Researcher: The target is a peptidase S24/S26A/S26B/S26C domain-containing protein from unclassified Candidatus Gastranaerophilales.

Target sequence: MSPIKSMADIPSPLKHNEIFKEYQQEIMDIKIVDYAKILGTSKQNISTKLKNDSCLLYKERDRLIQHLEQRNFIDIPLYSKLIKIDAQEVQTSHSNIPIKYEVSASCGNGVDVYDEESQDMFSLPNNFLQYFKADVKASEVIFAEGNSMSPEIEAGDMLLIDKSKTNIIDGLIYIFNYDGHPMCKRLQKLGDKIKAISINTNYEPFIIDKSLHFKIIGRVVGLFRQVK

Starting nanobody, numbered sequentially along the chain: QVQLVETGGGLVQAGGSLRLSCAASGNTSSLSLMGWFRQAPGKQRELVAAINLLGNANYADSVKGRFTISRDNTKGSVYLQMNSLKPEDTAVYYCAAMELSSSGIPKLYWGRGTQVTVSS

Here is the predicted structure of the unmutated complex.
């Protein structure tokens, strides 16, 4: 199945049945053959589209716009409806990423409350997904607490966490559980040891003790800050 | 509202350079991410480069090492220095910005685009 060949061949959200009726109401009663001529297509094609409750292709919408402009029908509701579709940003899809208010739920203590309908979601425009290089299905948003990663991460920052990325890459920032405590640190491999580093120099770096429970939850791949 | 206006496009020979500028106006303090996208005829709009408010940038693989994005937070401006241009870089270039509102719902703004044409 070919997903998209060109923008002109993509269905718009505008239904032929609605648009045809609106034309008849706002301008003049026309037959299907006249509507088809305006749209640059056959009567048979339009007849089928009306029967199937099909949408206008963008090229059909554009021809109708040109028709209305040529006849100076630019101040009627139909014209406004046709041109408004460009402003809706219909091509933009979003990825919904759960917001987690407590990291301790990821320690495996039973009930997972973020599966409920009341869970807040962060809606990320898909246009910017490549910036984050994130696996959306494995991602969560959390709020930063404390100041150990100041000034790079401040308390109240929203952090995008990719839970599919648990491989340590030197110098990157991870969320992990260590001896029952969730932490956010820059990690570095030193041979067979792992060094945890706070950006805030008031916090001493330390080596992960292999005898204690240590589990990487995910990599911090994004940061959002409300300024005010 | 935020308005984005691109400048600096034009016709250039392969191997040449251009610098695109994008001026943001309105309330620009909430623009957490700004970037450049491009769209060649018959192709989908693709990310070229983006930069966050701390200056951390990412690039499309096809432009790494040739393009540099930079940002002036006091002016609300973003720039794209394009070096070693290739005919494949021919496209309309769009400035884009992502605002994080007080509600936490991101809002996306687009400029109208500027044409870049690289002749062989």
């Amino acid at each position: 199945m070919s997903p998209i060949k060109s923008m002109a061949d993509i269905p718009s959200p505008l239904k032929h049945n609605e648009i045809f009726k609106e034309y008849q109401q706002e301008i003049m009663d026309i037959k299907i053959v006249d509507y088809a001529k305006i749209l640059g297509t056959s009567k048979q094609n339009i007849s089928t589209k009306l029967k199937n409750d099909s949408c206008l292709l963008y090229k059909e919408r554009d021809r109708l716009i040109q028709h209305l402009e040529q006849r100076n029908f630019i101040d009627i509701p139909l014209y406004s409806k046709l041109i408004k579709i460009d402003a809706q940003e219909v091509q933009t899809s979003h990825s919904n990423i759960p917001i987690k208010y407590e990291v301790s739920a990821s320690c495996g203590n039973g009930v997972d409350v973020y599966d409920e309908e009341s869970q807040d979601m962060f809606s990320l425009p898909n246009n910017f997904l490549q910036y984050f290089k994130a696996d959306v299905k494995a991602s969560e948003v959390i709020f930063a607490e404390g100041n150990s990663m100041s000034p790079e991460i401040e308390a109240g920052d929203m952090l995008l966490i990719d839970k599919s990325k648990t491989n340590i890459i030197d110098g990157l920032i991870y969320i992990f559980n260590y001896d029952g405590h969730p932490m956010c640190k820059r990690l570095q491999k030193l041979g067979d040891k792992i060094k945890a580093i706070s950006i805030n120099t008031n916090y001493e770096p330390f080596i992960i003790d292999k005898s204690l429970h240590f589990k990487i939850i995910g990599r911090v791949v994004g940061l959002f800050r409300q300024v005010k | 509202q935020v308005q984005l206006v691109e400048t600096g496009g034009g016709l250039v020979q392969a191997g040449g350079s251009l610098r695109l500028s994008c001026a943001a106006s309105g309330n620009t303090s909430s623009l957490s991410l700004m970037g450049w996208f491009r769209q060649a005829p018959g192709k989908q709009r693709e990310l070229v480069a983006a930069i966050n408010l701390l200056g951390n940038a990412n690039y499309a693989d096809s432009v790494k090492g040739r393009f540099t994005i930079s940002r002036d937070n006091t002016k609300g401006s973003v720039y794209l220095q394009m070096n070693s241009l290739k005919p494949e870089d021919t496209a309309v270039y769009y400035c884009a910005a992502m605002e994080l509102s007080s509600s936490g719902i991101p809002k996306l703004y687009w400029g109208r685009g500027t044409q870049v044409t690289v002749s062989s």

Modeller: All structures and binding effects here are predicted from computer models, not measured.

Researcher: What's the binding outcome of giving the nanobody leucine in place of Gly55, alanine in place of Leu100 and threonine in place of Ser101?

Modeller: A predicted improvement. The starting design has no reliable placement, whereas now Ala100 in CDR3 rests against target Phe224 and Arg225, and Thr101 grazes target Met158 and Gln226. Leu55 in CDR2 finds no lasting partner. No edit can be credited alone, and all three enter the parent sequence, the best design so far.

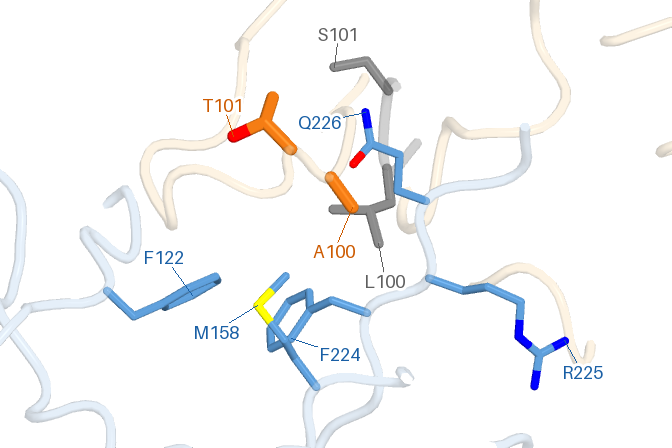
Positions 100 and 101 near target Met158, Phe224, Arg225 and Gln226, with old side chains gray, new ones orange and the target blue. Here and below, any dashes link polar atoms that lie close in one sampled model; the description keeps to bonds found in a majority of the models.

Researcher: Would asparagine in place of Tyr59 bind better or worse than the parent sequence?

Modeller: Better, by prediction, so it stays. Either residue at this CDR2 position only brushes target Lys133, which doesn't explain the gain. The nanobody shifts, bringing its Leu53 against target Arg225 while its Ser30 loses a hydrogen bond to the backbone of target Val227.

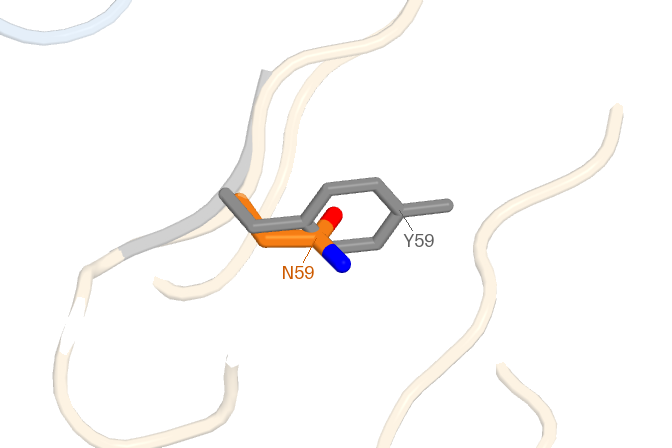
Asparagine in place of Tyr59, with no target residue close enough to draw.

Researcher: Assess whether phenylalanine in place of Met98, with prolines in place of Ala100 and Ser102, damages binding.

Modeller: It does; predicted binding suffers badly, and no dependable pose remains. In the parent sequence, Met98 nestles among target Leu124, Pro125, Phe128 and Phe224, Ala100 meets target Phe224, and the Ser102 backbone hydrogen-bonds to target Gln226. A rigid ring may fit worse than flexible methionine, or the prolines may distort CDR3.

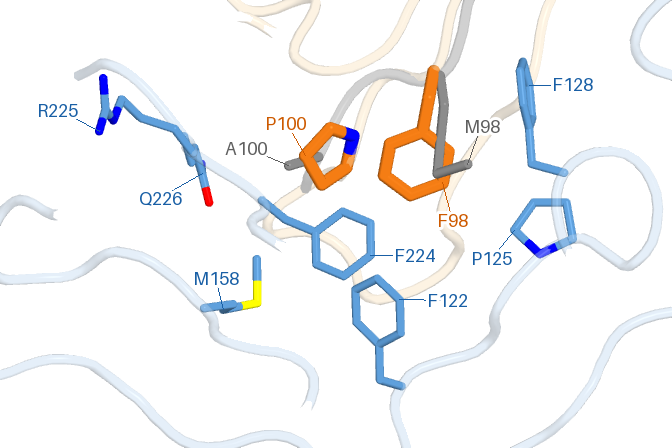
Phe98 and Pro100 overlaid near target Pro125, Phe128 and Phe224.

Researcher: Is threonine in place of Gly104 expected to enhance or reduce affinity?

Modeller: It's expected to enhance it, and it carries forward. Glycine offers just a backbone hydrogen bond with target Ser123. Threonine keeps that, touches target Ile99 and bonds to the target's Met121 backbone, plausibly anchoring CDR3 with both its methyl and its hydroxyl. The nanobody's Ser30 also regains its bond to target Val227.

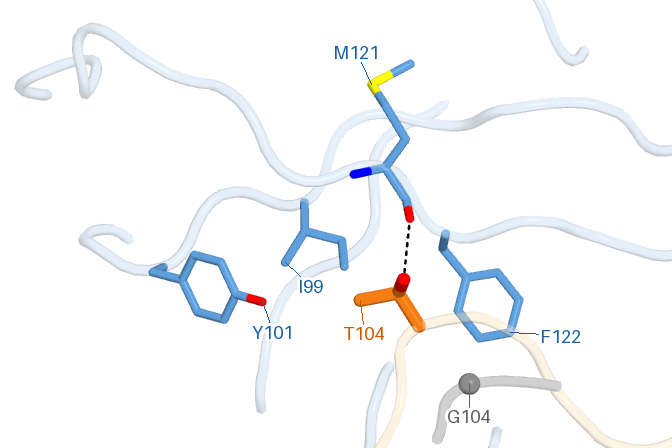
Threonine in place of Gly104, near target Ile99, Met121 and Phe122.

Researcher: Imagine phenylalanines in place of Leu33 and Met34, and valine in place of Ile105. How would affinity compare?

Modeller: Predicted affinity is lower, in a different pose. Leu33 in CDR1 touches target Phe128, Tyr131 and Phe132, but phenylalanine retains only Phe128. Position 34 loses its faint contact with that ring. Position 105 leaves target Ser123 for Glu152, Gly222 and Leu223, which apparently doesn't compensate.

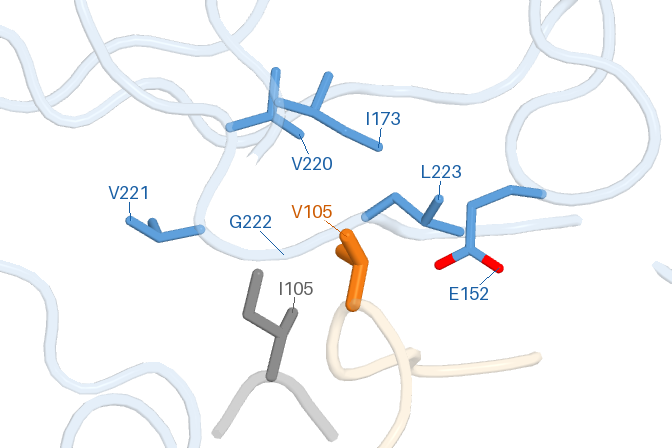
Valine in place of Ile105, near target Glu152, Gly222 and Leu223.

Researcher: What comes of tryptophan in place of Ala50, tyrosine in place of Ala97 and aspartate in place of Leu108?

Modeller: A large predicted reduction, with no settled pose. All three original residues meet target Phe128, Ala97 only lightly, and Ala50 also touches target Tyr131. Bulky rings could crowd this patch, and a charge is a poor substitute for leucine against an aromatic ring, but the effects can't be separated.

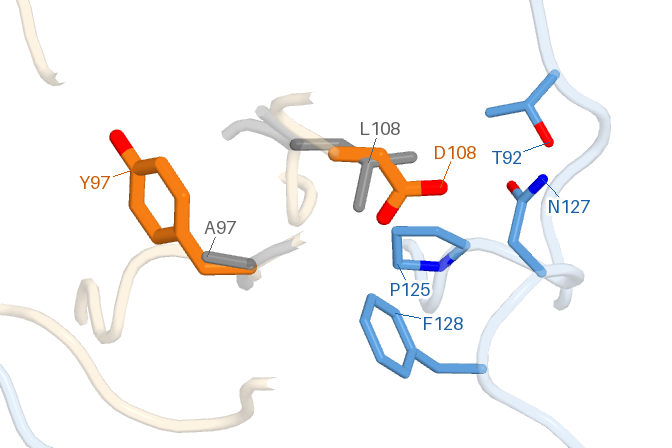
Tyr97 and Asp108 overlaid near target Pro125, Asn127 and Phe128.

Researcher: Would proline in place of Ser32 bind better or worse?

Modeller: Far worse in the prediction, which can no longer place the nanobody reliably. Ser32 in CDR1 lies against target Phe224 and hydrogen-bonds to the target's Arg225 backbone. Proline has no hydroxyl or backbone NH to donate, and may also bend the loop.

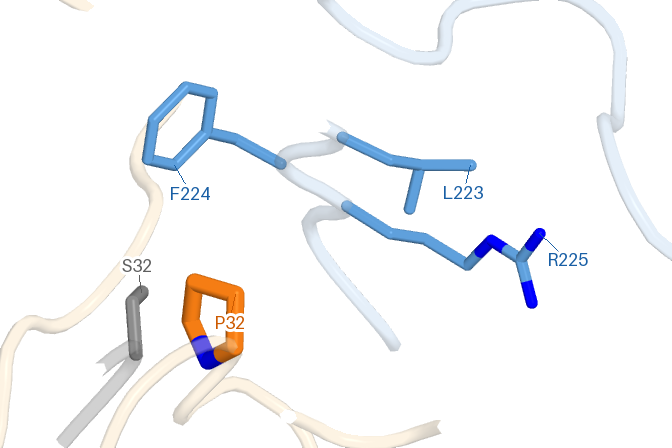
Proline in place of Ser32, near target Leu223, Phe224 and Arg225.

Researcher: Does it harm binding to put asparagines in place of Ser29, Ser30 and Thr104?

Modeller: It doesn't; predicted binding improves, and all three stay. In CDR1, position 29 loosens its contact with target Val227, while Asn30 keeps the bond to that residue's backbone and adds contact with target Gln226. Asn104 retains target Ile99 and Ser123, trading the Met121 bond for contact with target Phe122. The added contacts may help, though the credit is shared.

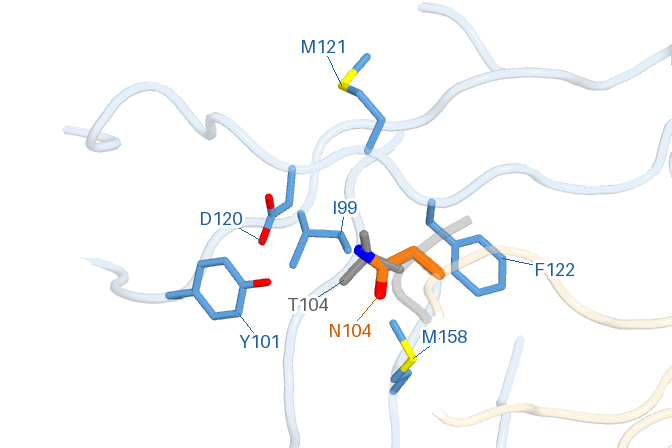
Asparagine in place of Thr104, near target Ile99, Met121 and Phe122.

Researcher: Should valine in place of Ala96 enhance or reduce affinity?

Modeller: It's expected to reduce it sharply. Both residues touch target Phe128 from the base of CDR3, but the nanobody's Ala50, Met98 and Trp110 lose contact with target Phe128, Leu124 and Asn127, respectively. The extra bulk probably props the surfaces apart.

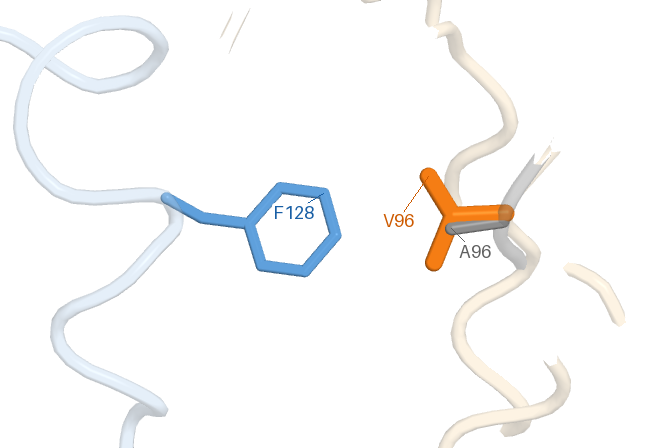
Valine in place of Ala96, beside target Phe128.

Researcher: Picture phenylalanine in place of Asn52, and valines in place of Leu53 and Asn104. How does that compare?

Modeller: Predicted affinity is much lower, and the pose becomes uncertain. Asn52 in CDR2 hydrogen-bonds to target Tyr131, which a phenylalanine side chain cannot do. Valine may fall short of target Leu223 and Arg225, which Leu53 reaches, or unsettle position 104 beside target Ile99, Phe122 and Ser123. Any of these could contribute.

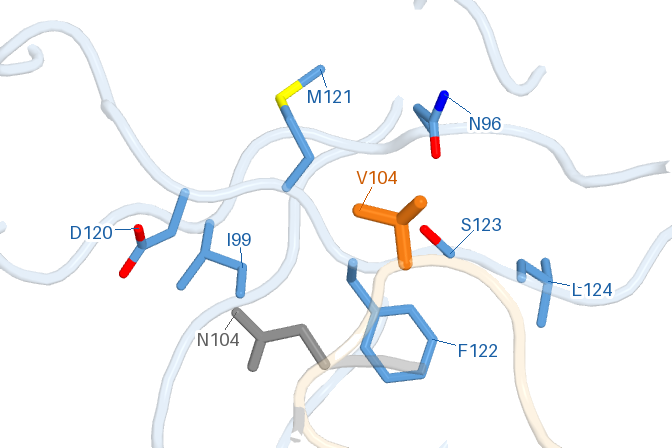
Valine in place of Asn104, overlaid near target Ile99, Phe122 and Ser123.

Researcher: What's the outcome of serine in place of Asn30, glutamate in place of Asn58 and serine in place of Thr101?

Modeller: A steep predicted reduction, without a credible pose. Asn58 in CDR2 bonds to the target's Tyr131 backbone and lies against Tyr131 and Lys133. Glutamate cannot donate that bond, making it a suspect, since Ser30 can bond to target Val227 in earlier designs and Thr101 only skims target Gln226. It isn't tested alone, though.

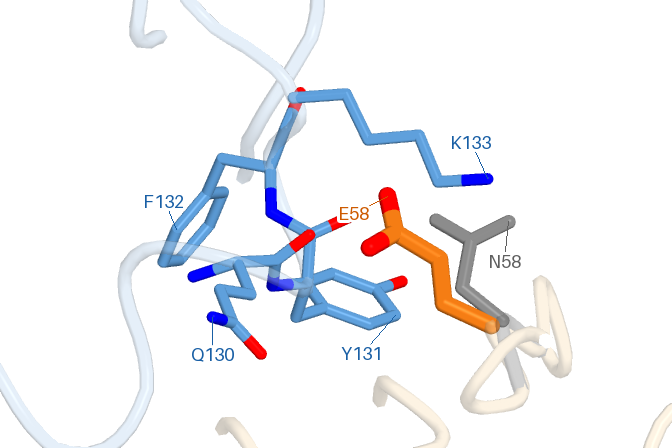
Glutamate in place of Asn58, overlaid near target Tyr131 and Lys133.

Researcher: Would aspartate in place of Ala96 do better or worse than the parent sequence?

Modeller: Far worse, as modelled. It still touches target Phe128, but the nanobody shifts, its Leu47 losing that ring and its Leu53 losing target Leu223 and Arg225. Like valine, aspartate is larger than alanine, and its charge probably adds to the mismatch.

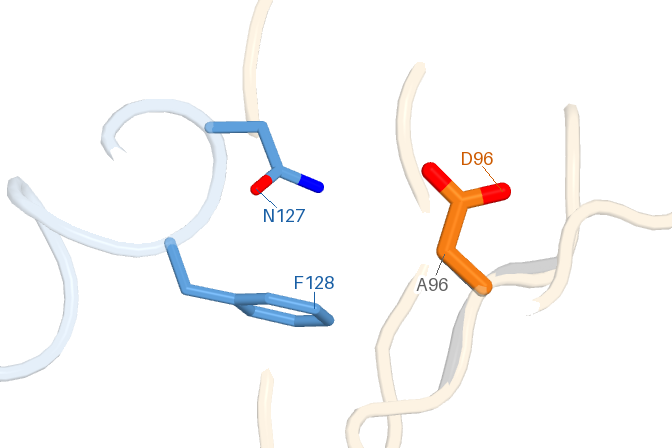
Aspartate in place of Ala96, near target Asn127 and Phe128.

Researcher: Assess whether arginine in place of Ser32, isoleucine in place of Leu53 and histidine in place of Ser102 damage binding.

Modeller: They do; predicted binding suffers greatly. All three positions leave the target's Leu223 to Gln226 stretch for another surface. Arg32 forms salt bridges with target Asp62 and Asp86 but sits near the like-charged Arg61. Ile53 meets target Glu89, Val90 and Gln91, and His102 touches target Ile65 and bonds to Asp86. These new contacts seemingly don't make up for the abandoned ones.

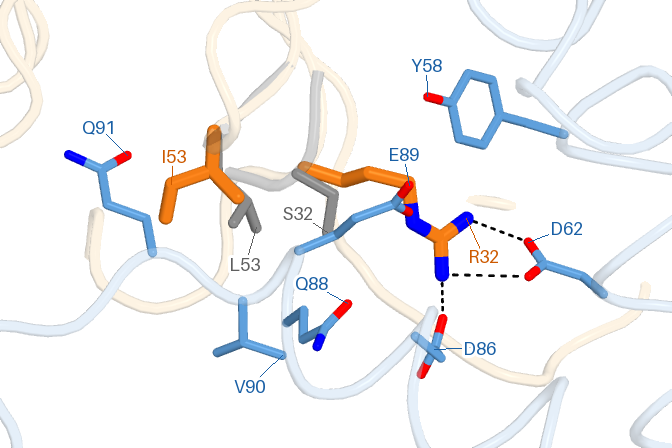
Arg32 and Ile53 near target Asp62, Asp86, Glu89 and Val90.

Researcher: Is asparagine in place of Ala96 expected to raise or lower affinity?

Modeller: It's expected to lower it greatly, leaving no trustworthy pose. With nonpolar, charged and neutral polar replacements all faring badly, the likeliest explanation is that there is little room beyond alanine's methyl against target Phe128.

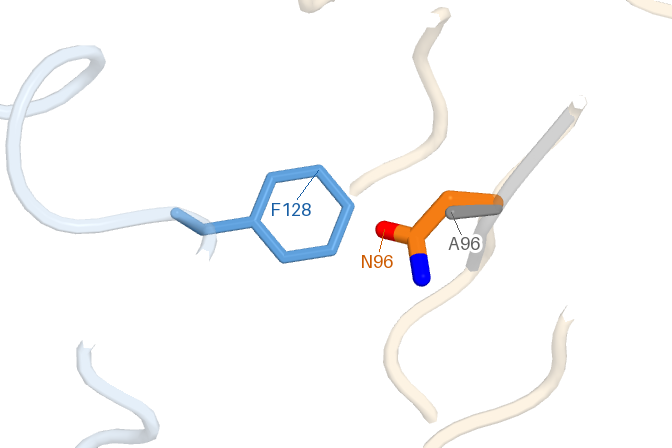
Asparagine in place of Ala96, overlaid beside target Phe128.

Researcher: Suppose the only difference is arginine in place of Asn30. How would affinity compare?

Modeller: It's predicted to be lower. Arginine touches target Val227 but gives up the bond to its backbone and the contact with target Gln226. The nanobody's Leu53 also loses target Leu223. Serine and asparagine can both make that bond, suggesting that a short polar side chain suits the distance.

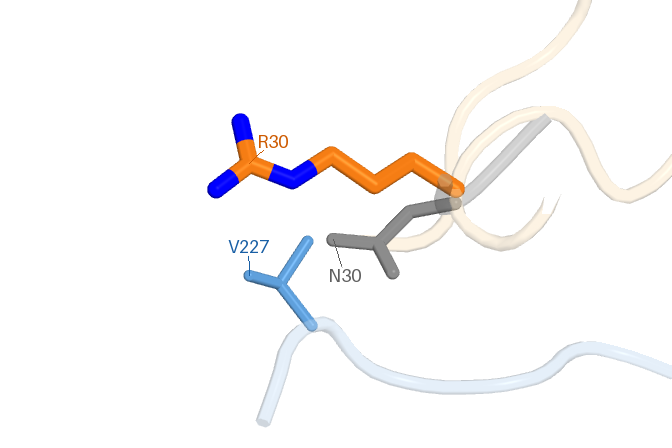
Arginine in place of Asn30, beside target Val227.

Researcher: What's the binding outcome of tryptophan in place of Ala100?

Modeller: A predicted improvement, and it is kept. Alanine reaches only target Phe224 and Gln226, while tryptophan adds Phe122, Phe143, Met158 and Arg225. Its broad ring probably covers this largely hydrophobic patch better. As the pose shifts, the nanobody's Asn104 leaves target Ile99 for Pro11, Ser54 and a bond to the Cys55 backbone. Its Ser32 loses the bond to target Arg225, and its Leu53 loses target Leu223.

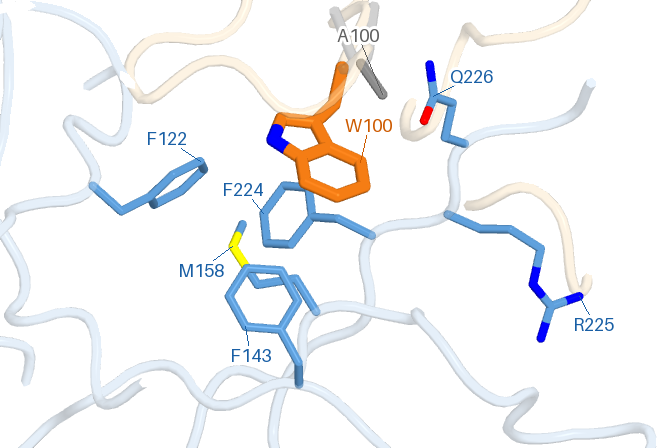
Tryptophan in place of Ala100, among target Phe122, Phe143, Met158 and Phe224.

Researcher: Would phenylalanine in place of Leu33, leucine in place of Ala50 and tryptophan in place of Ser103 bind better or worse?

Modeller: Far worse by prediction, with no convincing placement. Leu33 and Ala50 already fit against target Phe128 and Tyr131, so enlarging both may overfill the space. Ser103 only grazes target Lys15, Asp53, Cys55 and Phe122, and tryptophan's part in the loss is unclear.

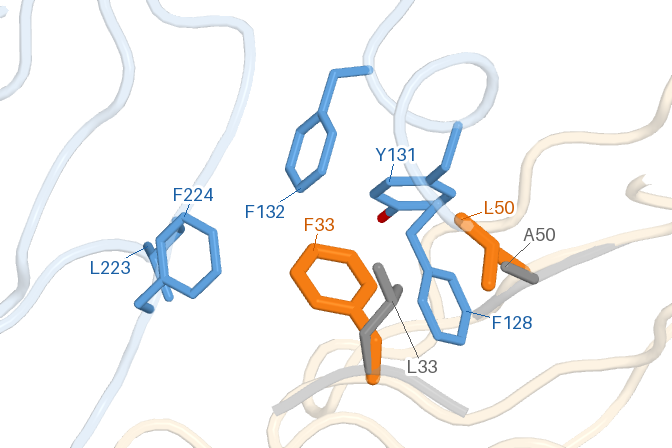
Phe33 and Leu50 overlaid near target Phe128, Tyr131 and Phe132.

Researcher: Which design comes out best overall?

Modeller: The parent sequence from the Trp100 step, predicted to bind far better than the start and with a confidently modelled interface. It carries Asn29, Asn30, Leu55, Asn59, Trp100, Thr101 and Asn104.

Final sequence: QVQLVETGGGLVQAGGSLRLSCAASGNTNNLSLMGWFRQAPGKQRELVAAINLLLNANNADSVKGRFTISRDNTKGSVYLQMNSLKPEDTAVYYCAAMEWTSSNIPKLYWGRGTQVTVSS

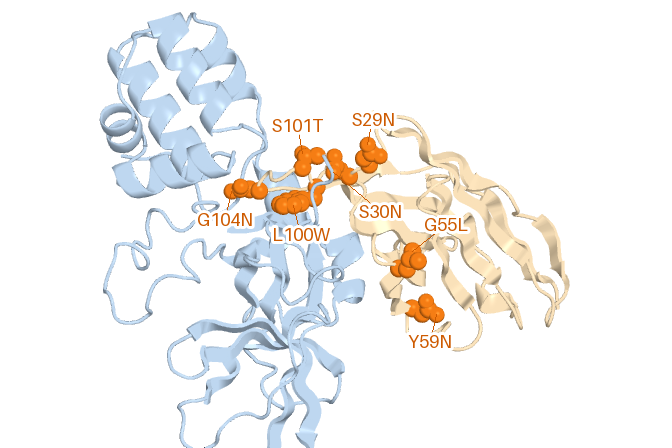
The final complex, with the target pale blue, the nanobody pale orange and side chains that differ from the start as orange spheres.

Researcher: What does this target want from a binder?

Modeller: The predictions favor a close nonpolar fit around the target helix bearing Phe128 and Tyr131. The nanobody supplies it with Leu33, Ala50, Ala96, Met98 and Leu108, plus framework Phe37 and Leu47. Position 96 should stay small, whereas position 100 rewards a large aromatic ring against target Phe122, Phe143, Met158 and Phe224.

Around these, the models favor short polar side chains that hydrogen-bond: Asn30 to the target's Val227 backbone, Asn52 and Asn58 to target Tyr131, and Asn104 to target Cys55, Asp120 and Met121, with its own backbone paired to target Ser123.

They argue against enlarging Ala96, proline at 32 and arginine at 30. On weaker evidence from combined edits, they also disfavor added bulk at 33 and 50, acidic residues at 58 and 108, and prolines at 100 and 102.